# Mutations in a minibinder against a CENP-V/GFA domain protein

A histidine on one strand of the target marked the binding site, meeting the starting binder through both its backbone and its side chain. The target was a CENP-V/GFA domain-containing protein from a Rhodospirillaceae bacterium, and the binder was a 79-residue minibinder. All structures and binding effects came from computation, not measurement.

Target sequence: MVFENAVVPADLEIRSCGCGFCTRHGARTITDPAGHLELHAAGDAAMIYRFAMGITDFIICRACGCYMGALMEDDDDLFGIVNSRMLDDRGCFDGAATSRDYSAEDEEGRRARRRATWTPVTWRHDTDVA

Starting design: GRRREVLLMIRFSFTSKKGRPLYLDIIVSEDDDGVPYHGFVYRDAETDEVLAEVELSPRIRNAREVSAEFLRAIREVAN

Modelled complex:
């Protein structure tokens, strides 16, 4: 087993939100509005946590306890981010994270920003194991 | 053998600087003893070829060894 640098292309934006949740988790999130995300969770492996406005599903892995990423449903679309901090090699994400303060946003503004900057989710599947 | 079960997987599809379509698969699995671990797989999205794979222990780090050639190959593909 070899510990490797996972490389995030230089054009992926890395953000560091200043809210209490993100700072306590040390979250450094990656997004690509031109890319896409697919999510798969078996049984109850993806614990959903919500706070504040309640528009964001924060995904905590029940098995390992890591904050994995977050989702927001906006109309019939789904958008997401991935927390790069749960990857174990600091060299994997050597781009500087841009600090952001979103505390002044209302719900409409937050949804508009995320629709423009988050990654479209093209597949989400919670599988009951037969 | 293979890990017993994939519990959670996030696939991030993107294009490298060189225009290569890639998957970054972030996977949480459970071993035969029920102990969770996670890792990630870099994969060519057109050929399905595994370009790099890291399996992390359930502990914070398992930094045993990293081949310089392997790291160079990952950087070449991803950038």
């Amino acid at each position: 087993m070899v510990f490797e640098n996972a490389v995030v292309p230089a054009d992926l934006e890395i953000r560091s939100c200043g809210c209490g949740f993100c700072t306590r988790h040390g979250a450094r999130t990656i997004t690509d509005p031109a890319g896409h995300l697919e999510l798969h969770a078996a049984g109850d492996a993806a614990m959903i946590y919500r706070f504040a406005m309640g528009i964001t599903d924060f995904i905590i892995c029940r098995a390992c306890g890591c904050y994995m990423g977050a989702l927001m449903e906006d109309d019939d679309d789904l958008f997401g981010i991935v927390n790069s901090r749960m990857l174990d090699d600091r060299g994997c994400f050597d781009g500087a994270a841009t600090s952001r303060d979103y505390s002044a946003e209302d719900e409409e503004g937050r949804r508009a920003r995320r629709r423009a900057t988050w990654t479209p989710v093209t597949w989400r599947h919670d599988t009951d194991v037969a | 053998g293979r890990r017993r079960e994939v519990l959670l997987m996030i696939r991030f599809s993107f294009t490298s600087k060189k225009g290569r379509p890639l998957y970054l698969d972030i996977i949480v699995s459970e071993d035969d003893d029920g102990v969770p671990y996670h890792g990630f797989v870099y994969r060519d999205a057109e050929t399905d070829e595994v370009l790099a794979e890291v399996e992390l222990s359930p502990r914070i780090r398992n930094a045993r060894e990293v081949s310089a050639e392997f790291l160079r190959a990952i950087r070449e593909v991803a950038n």

The binder's first strand paired with the target backbone at H36, E38, H40 and A42. The starting design was the first baseline, and each mutant was compared with the baseline from which it was made.

## Y42M

Y42, on the binder's third strand, grazed target V7, V8 and P9. Carrying Y42M, the binder formed a predicted interaction that roughly matched the baseline's. M42 held no steady contact, while binder F40 gained one with target M86. The ring apparently contributed little in this pose, and the mutation was not kept.

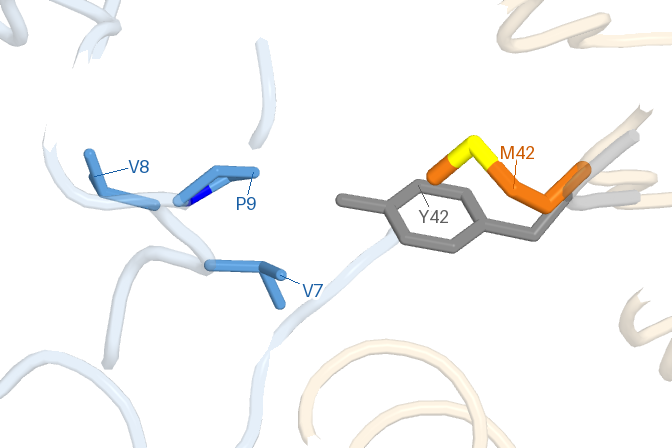
Y42M beside target V7, V8 and P9, with the old side chain gray, the new one orange and target residues blue. Here and below, any dashes link polar atoms that lie close in one sampled model; the discussion ignores those that don't recur across predictions.

## L7G

Binder L7, on the first strand, shared a backbone hydrogen bond with target A42. Introduced here, L7G was a predicted setback for binding. The mutant could not be placed reliably on the target, perhaps because flexible glycine loosened the pairing strand.

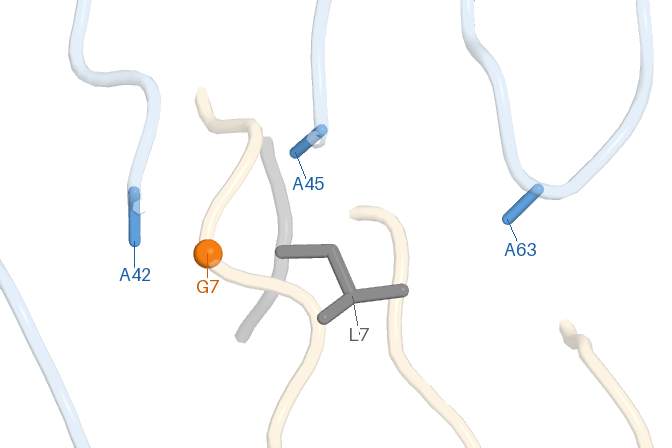
L7G near target A42, A45 and A63.

## L8I, F40Q and S67V

Binder L8 (first strand) touched target A46 and M68, F40 (third strand) touched target L87 and C92, and S67 (helix) had no steady partner. Once L8I, F40Q and S67V were introduced, the binder was predicted to bind more tightly, and this mutant became the baseline.

In a shifted pose, I8 met target A45, A46 and C61, Q40 retained target L87, and V67 brushed target D88. Binder T15 gained a backbone hydrogen bond with target A10. The added pairing may have helped, but no single mutation could be credited.

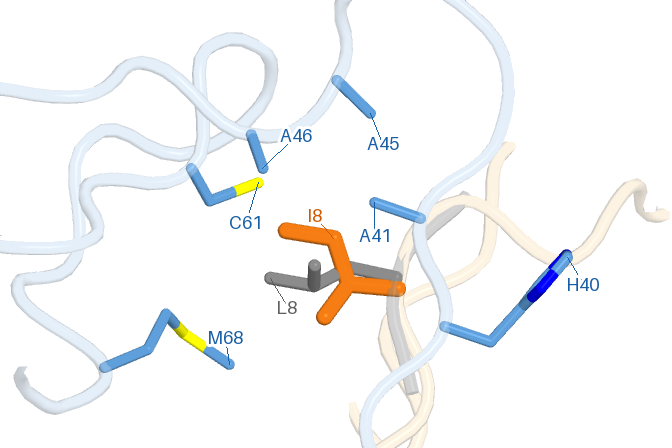
L8I among target A45, A46, C61 and M68.

## Q40M

The binder's new Q40 rested against target L87. Carrying Q40M, the binder formed a weaker computed interaction than the baseline. M40 still reached L87, but the pose shifted and several recent contact changes reversed, including the bond from binder T15 to target A10. This suggested that polar glutamine supported the newer pose better than a nonpolar side chain.

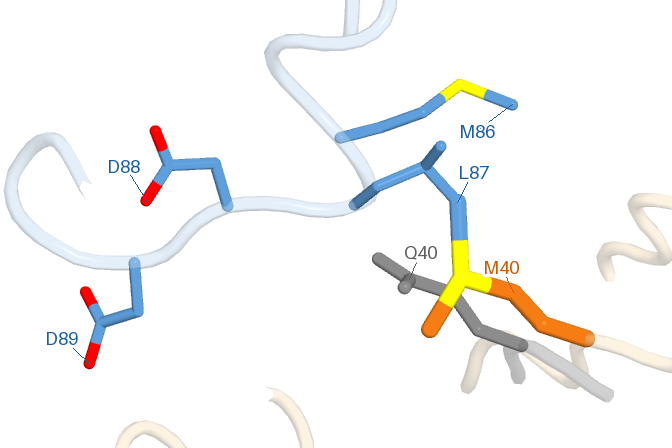
Q40M beside target M86, L87, D88 and D89.

## Y42R

In this baseline, binder Y42 lightly touched target V7, C92 and F93. Introduced there, Y42R was a large setback for predicted binding, and no reliable pose emerged. Since methionine had been tolerated earlier, a charge among these nonpolar neighbors was a likelier cause than loss of the ring.

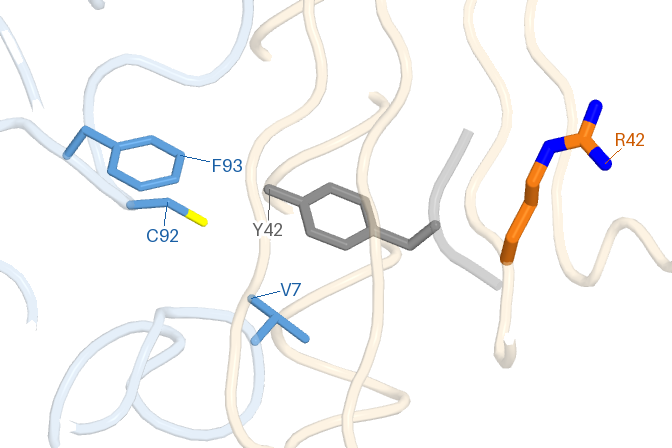
Y42R laid onto the earlier design's pose, with target V7, C92 and F93.

## I10Y

I10, on the binder's pairing strand, lay against target L39 and M68. Once I10Y was introduced, the design became a weaker binder in the model. Y10 also reached target L37 and V82, but binder F12, F14 and S16 lost contacts with target P9, V8 and A6, respectively. Accommodating the larger ring probably disturbed the strand farther along.

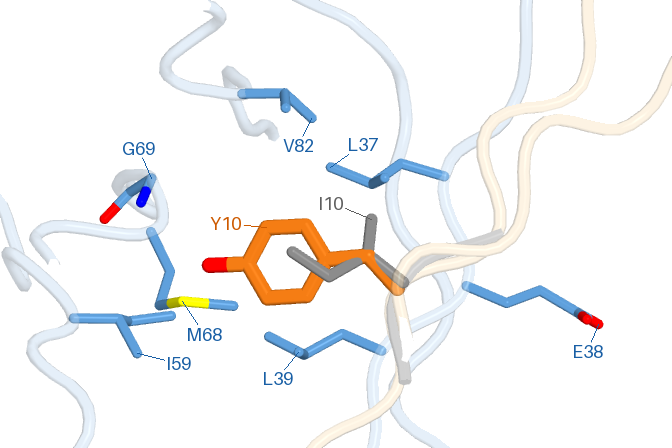
I10Y among target L37, L39, M68 and V82.

## V66I

V66, in the binder's helix, made no lasting target contact. Carrying V66I, the binder formed a stronger predicted interaction, and the mutation joined the baseline. I66 also had no steady partner, but binder Q40 and Y42 both gained hydrogen bonds to target D89. The extra methyl group may have acted indirectly, by adjusting packing within the binder.

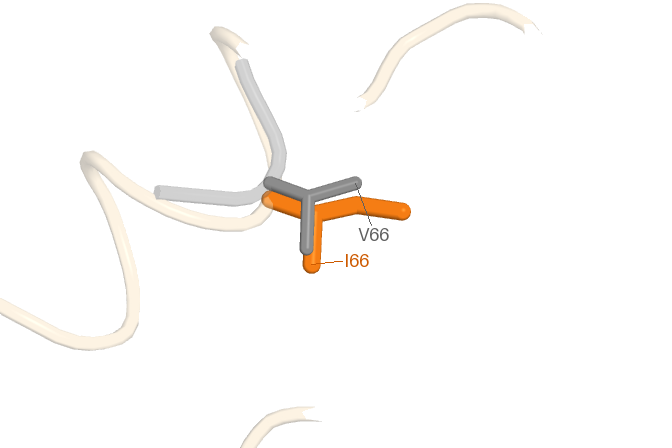
V66I, with no target residue close enough to draw.

## T15Q

Binder T15, on the first strand, bonded through its backbone to target A10. Introduced into this binder, T15Q was a computed setback. Q15 only skimmed target P9, the A10 bond disappeared, and binder Q40 lost its hydrogen bonds to target D88 and D89. Threonine's β-branching favors extended strands and may have kept the backbone aligned.

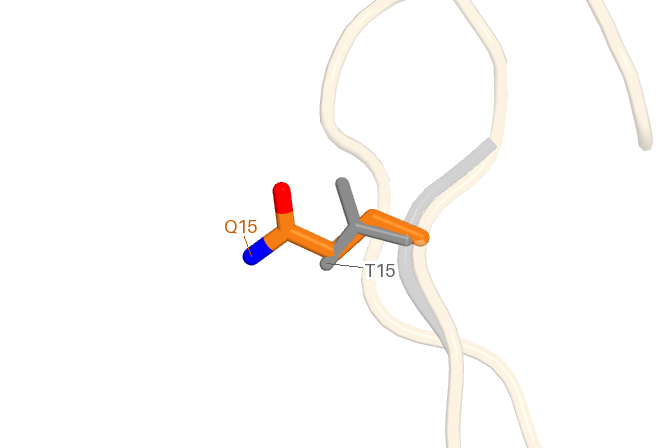
T15Q, shown without target residues.

## S13D

Binder S13 paired with the backbone of target H36. Once S13D was introduced, the binder was predicted to bind far more weakly. D13 kept the pairing and pressed against H36, but binder F12 and F14 lost contacts along the target's V7–P9 loop. Aspartate, charged and a poor strand former, possibly distorted this segment.

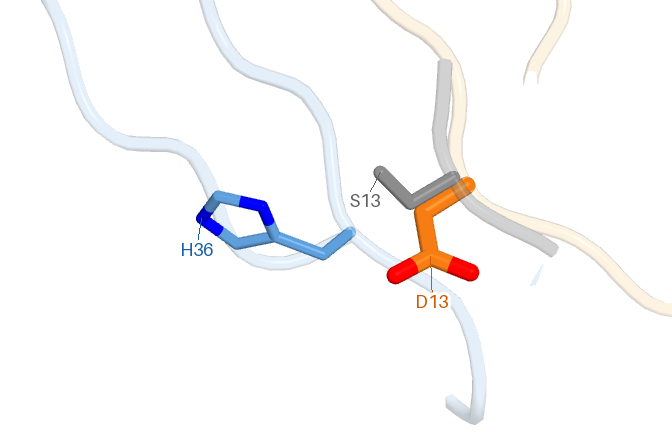
S13D beside target H36.

## L22I, A78S and N79L

Binder L22 (second strand) contacted target V7, A78 (helix) grazed target A6, and the terminal N79 had no steady partner. Carrying L22I, A78S and N79L, the binder formed a far weaker modelled interaction than the baseline. L79 reached target A6, but I22 and S78 held no contacts, and the helix lost others with target V7 and D89. Poorer coverage of these residues was a plausible cause, although the mutations were not separated.

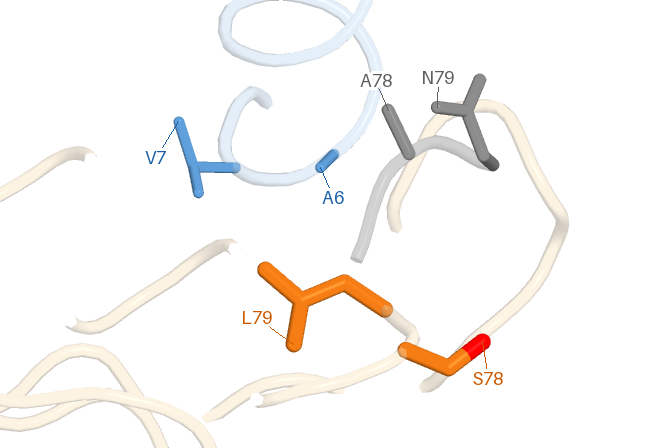
A78S and N79L near target A6 and V7, with the old binder laid onto the new pose.

## P36V, Y42R and A78D

On the binder's third strand, P36 touched target C64, while Y42 touched target V7 and hydrogen-bonded to target D89. Binder A78 brushed target A6. Introduced together, P36V, Y42R and A78D were a severe predicted setback, and the complex could not be modelled with confidence. Y42R had been damaging alone and may have sufficed, leaving the other two effects unknown.

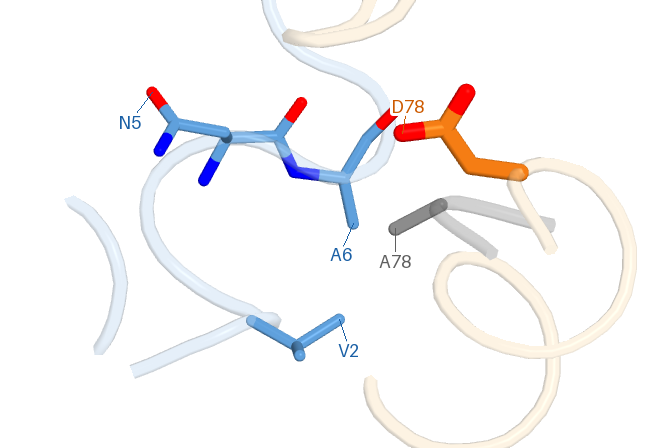
A78D laid onto the earlier design's pose, near target V2, N5 and A6.

## E5R

E5, early in the binder's first strand, had no persistent target contact. Once E5R was introduced, the design became a tighter predicted binder and the new baseline. R5 likewise lacked a partner, although binder V54 gained contact with target D88. The contacts did not explain the gain, but longer-range attraction to the net acidic target was one possibility.

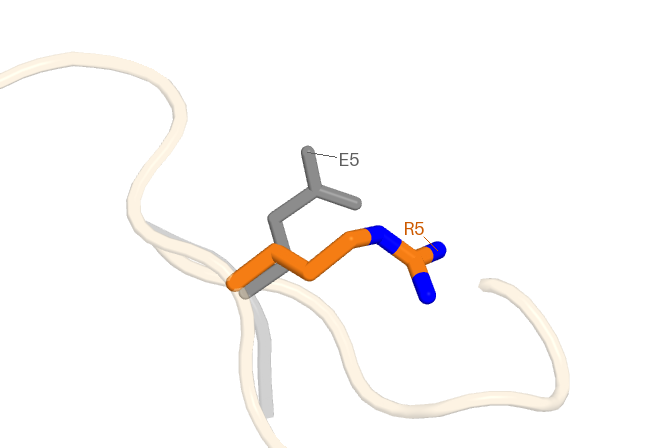
E5R, with no target residue within drawing distance.

## M9L, S16N and P36I

Binder M9 paired with the backbone of target H40, S16 lightly touched target V7 and P9, and P36 sat against target C64. Carrying M9L, S16N and P36I, the binder formed a far weaker predicted interaction. L9 kept the pairing and added packing against H40, N16 bonded to the backbone of target A6, and I36 moved to target A63. Binder Y42 and F70, however, lost packing at target D88–D89. Those losses may have outweighed the local gains, with no one mutation shown responsible.

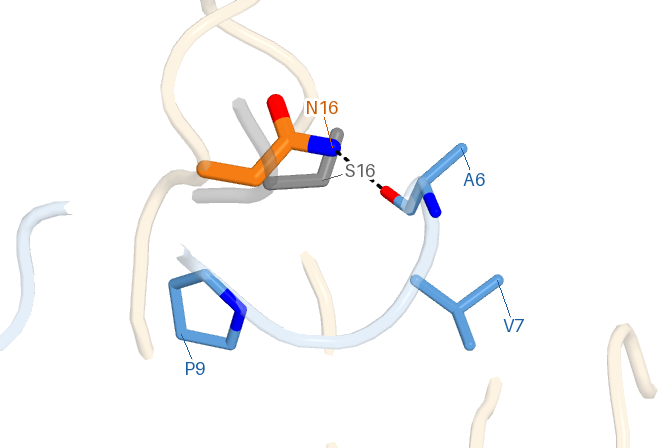
S16N near target A6, V7 and P9.

## L71D

L71, in the binder's helix, leaned on target F3 and D89. Introduced here, L71D was a setback for computed binding. D71 made only glancing contacts with target D88 through G91. The mutation probably cost nonpolar packing while bringing negative charge toward two aspartates.

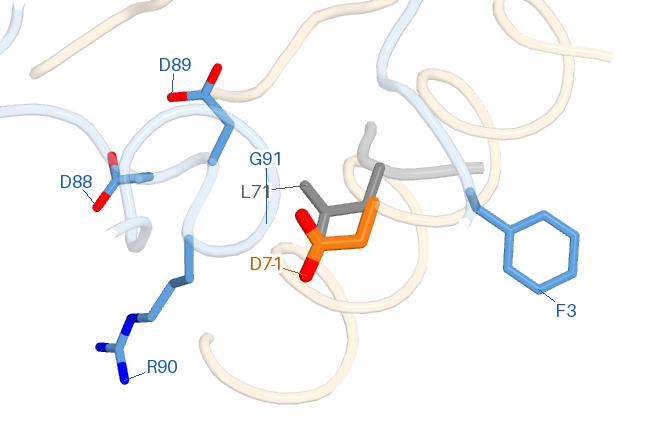
L71D near target F3, D88, D89, R90 and G91.

## L56D

L56, on the binder's fourth strand, just reached target D88. Once L56D was introduced, the binder was expected to bind far more weakly. D56 sat close to the like charge of D88, and binder Q40 and Y42 lost their hydrogen bonds to target D89. Repulsion from this acidic loop was the likely cause.

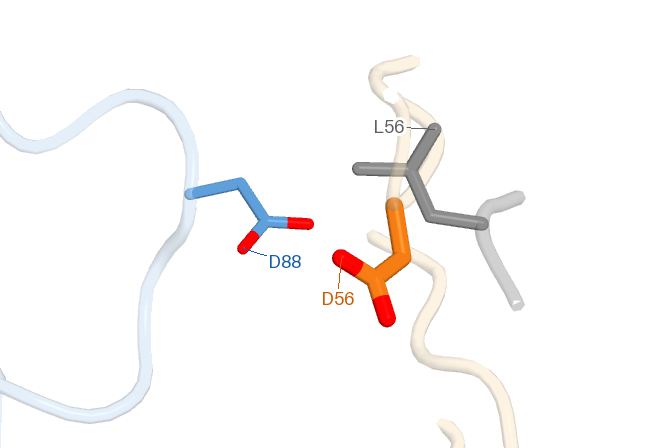
L56D beside target D88.

## F12N

F12, on the binder's pairing strand, covered target I30, D32 and L37. Carrying F12N, the binder formed a predicted interaction about equal to the baseline's, and the mutation was not kept. N12 retained only target L37, so the ring's broader contacts apparently added little net benefit.

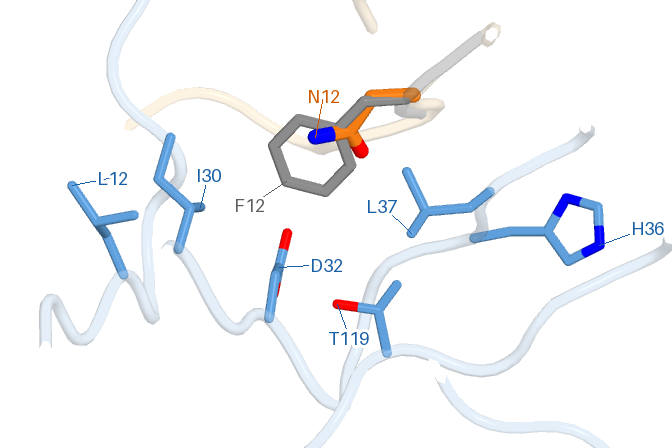
F12N among target I30, D32, H36 and L37.

## The design with E5R, L8I, F40Q, V66I and S67V

The best design carried these five mutations. Its interface was modelled with confidence, and its predicted binding was far better than that of the starting design.

Final sequence: GRRRRVLIMIRFSFTSKKGRPLYLDIIVSEDDDGVPYHGQVYRDAETDEVLAEVELSPRIRNAREIVAEFLRAIREVAN

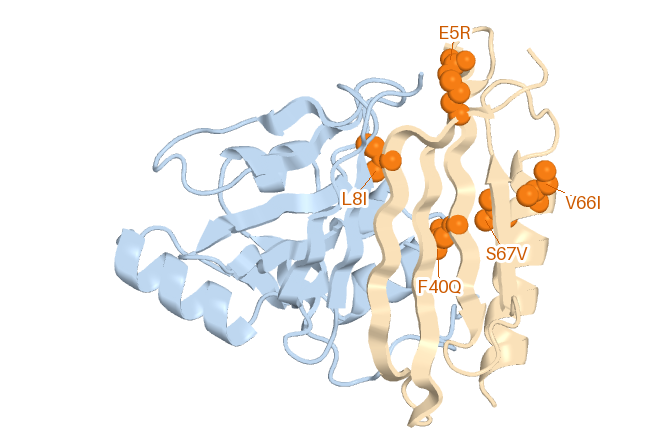
The final complex, with the target pale blue, the binder pale orange and side chains that differ from the start as orange spheres.

## What the predictions favored

The predictions favored a binder strand paired through positions 7, 9, 11 and 13 with target A42, H40, E38 and H36. Isoleucine suited the nonpolar patches facing binder positions 8 and 10, and threonine suited position 15. Glycine at 7, tyrosine at 10, aspartate at 13 and glutamine at 15 were disfavored, whereas position 12 did not need its ring.

Beside this strand, nonpolar binder residues F14, L22, I74 and V77 covered target V7. At the target's D88–D89 loop, the preferred design offered neutral hydrogen-bond donors, Q40 and Y42, along with hydrophobic F70 and L71. Binder I66 and R5 improved predicted binding without steady contacts of their own. Above all, the predictions favored preserving the contacts around target V7 and D89, avoiding arginine at binder position 42, and keeping aspartate out of binder positions 56 and 71.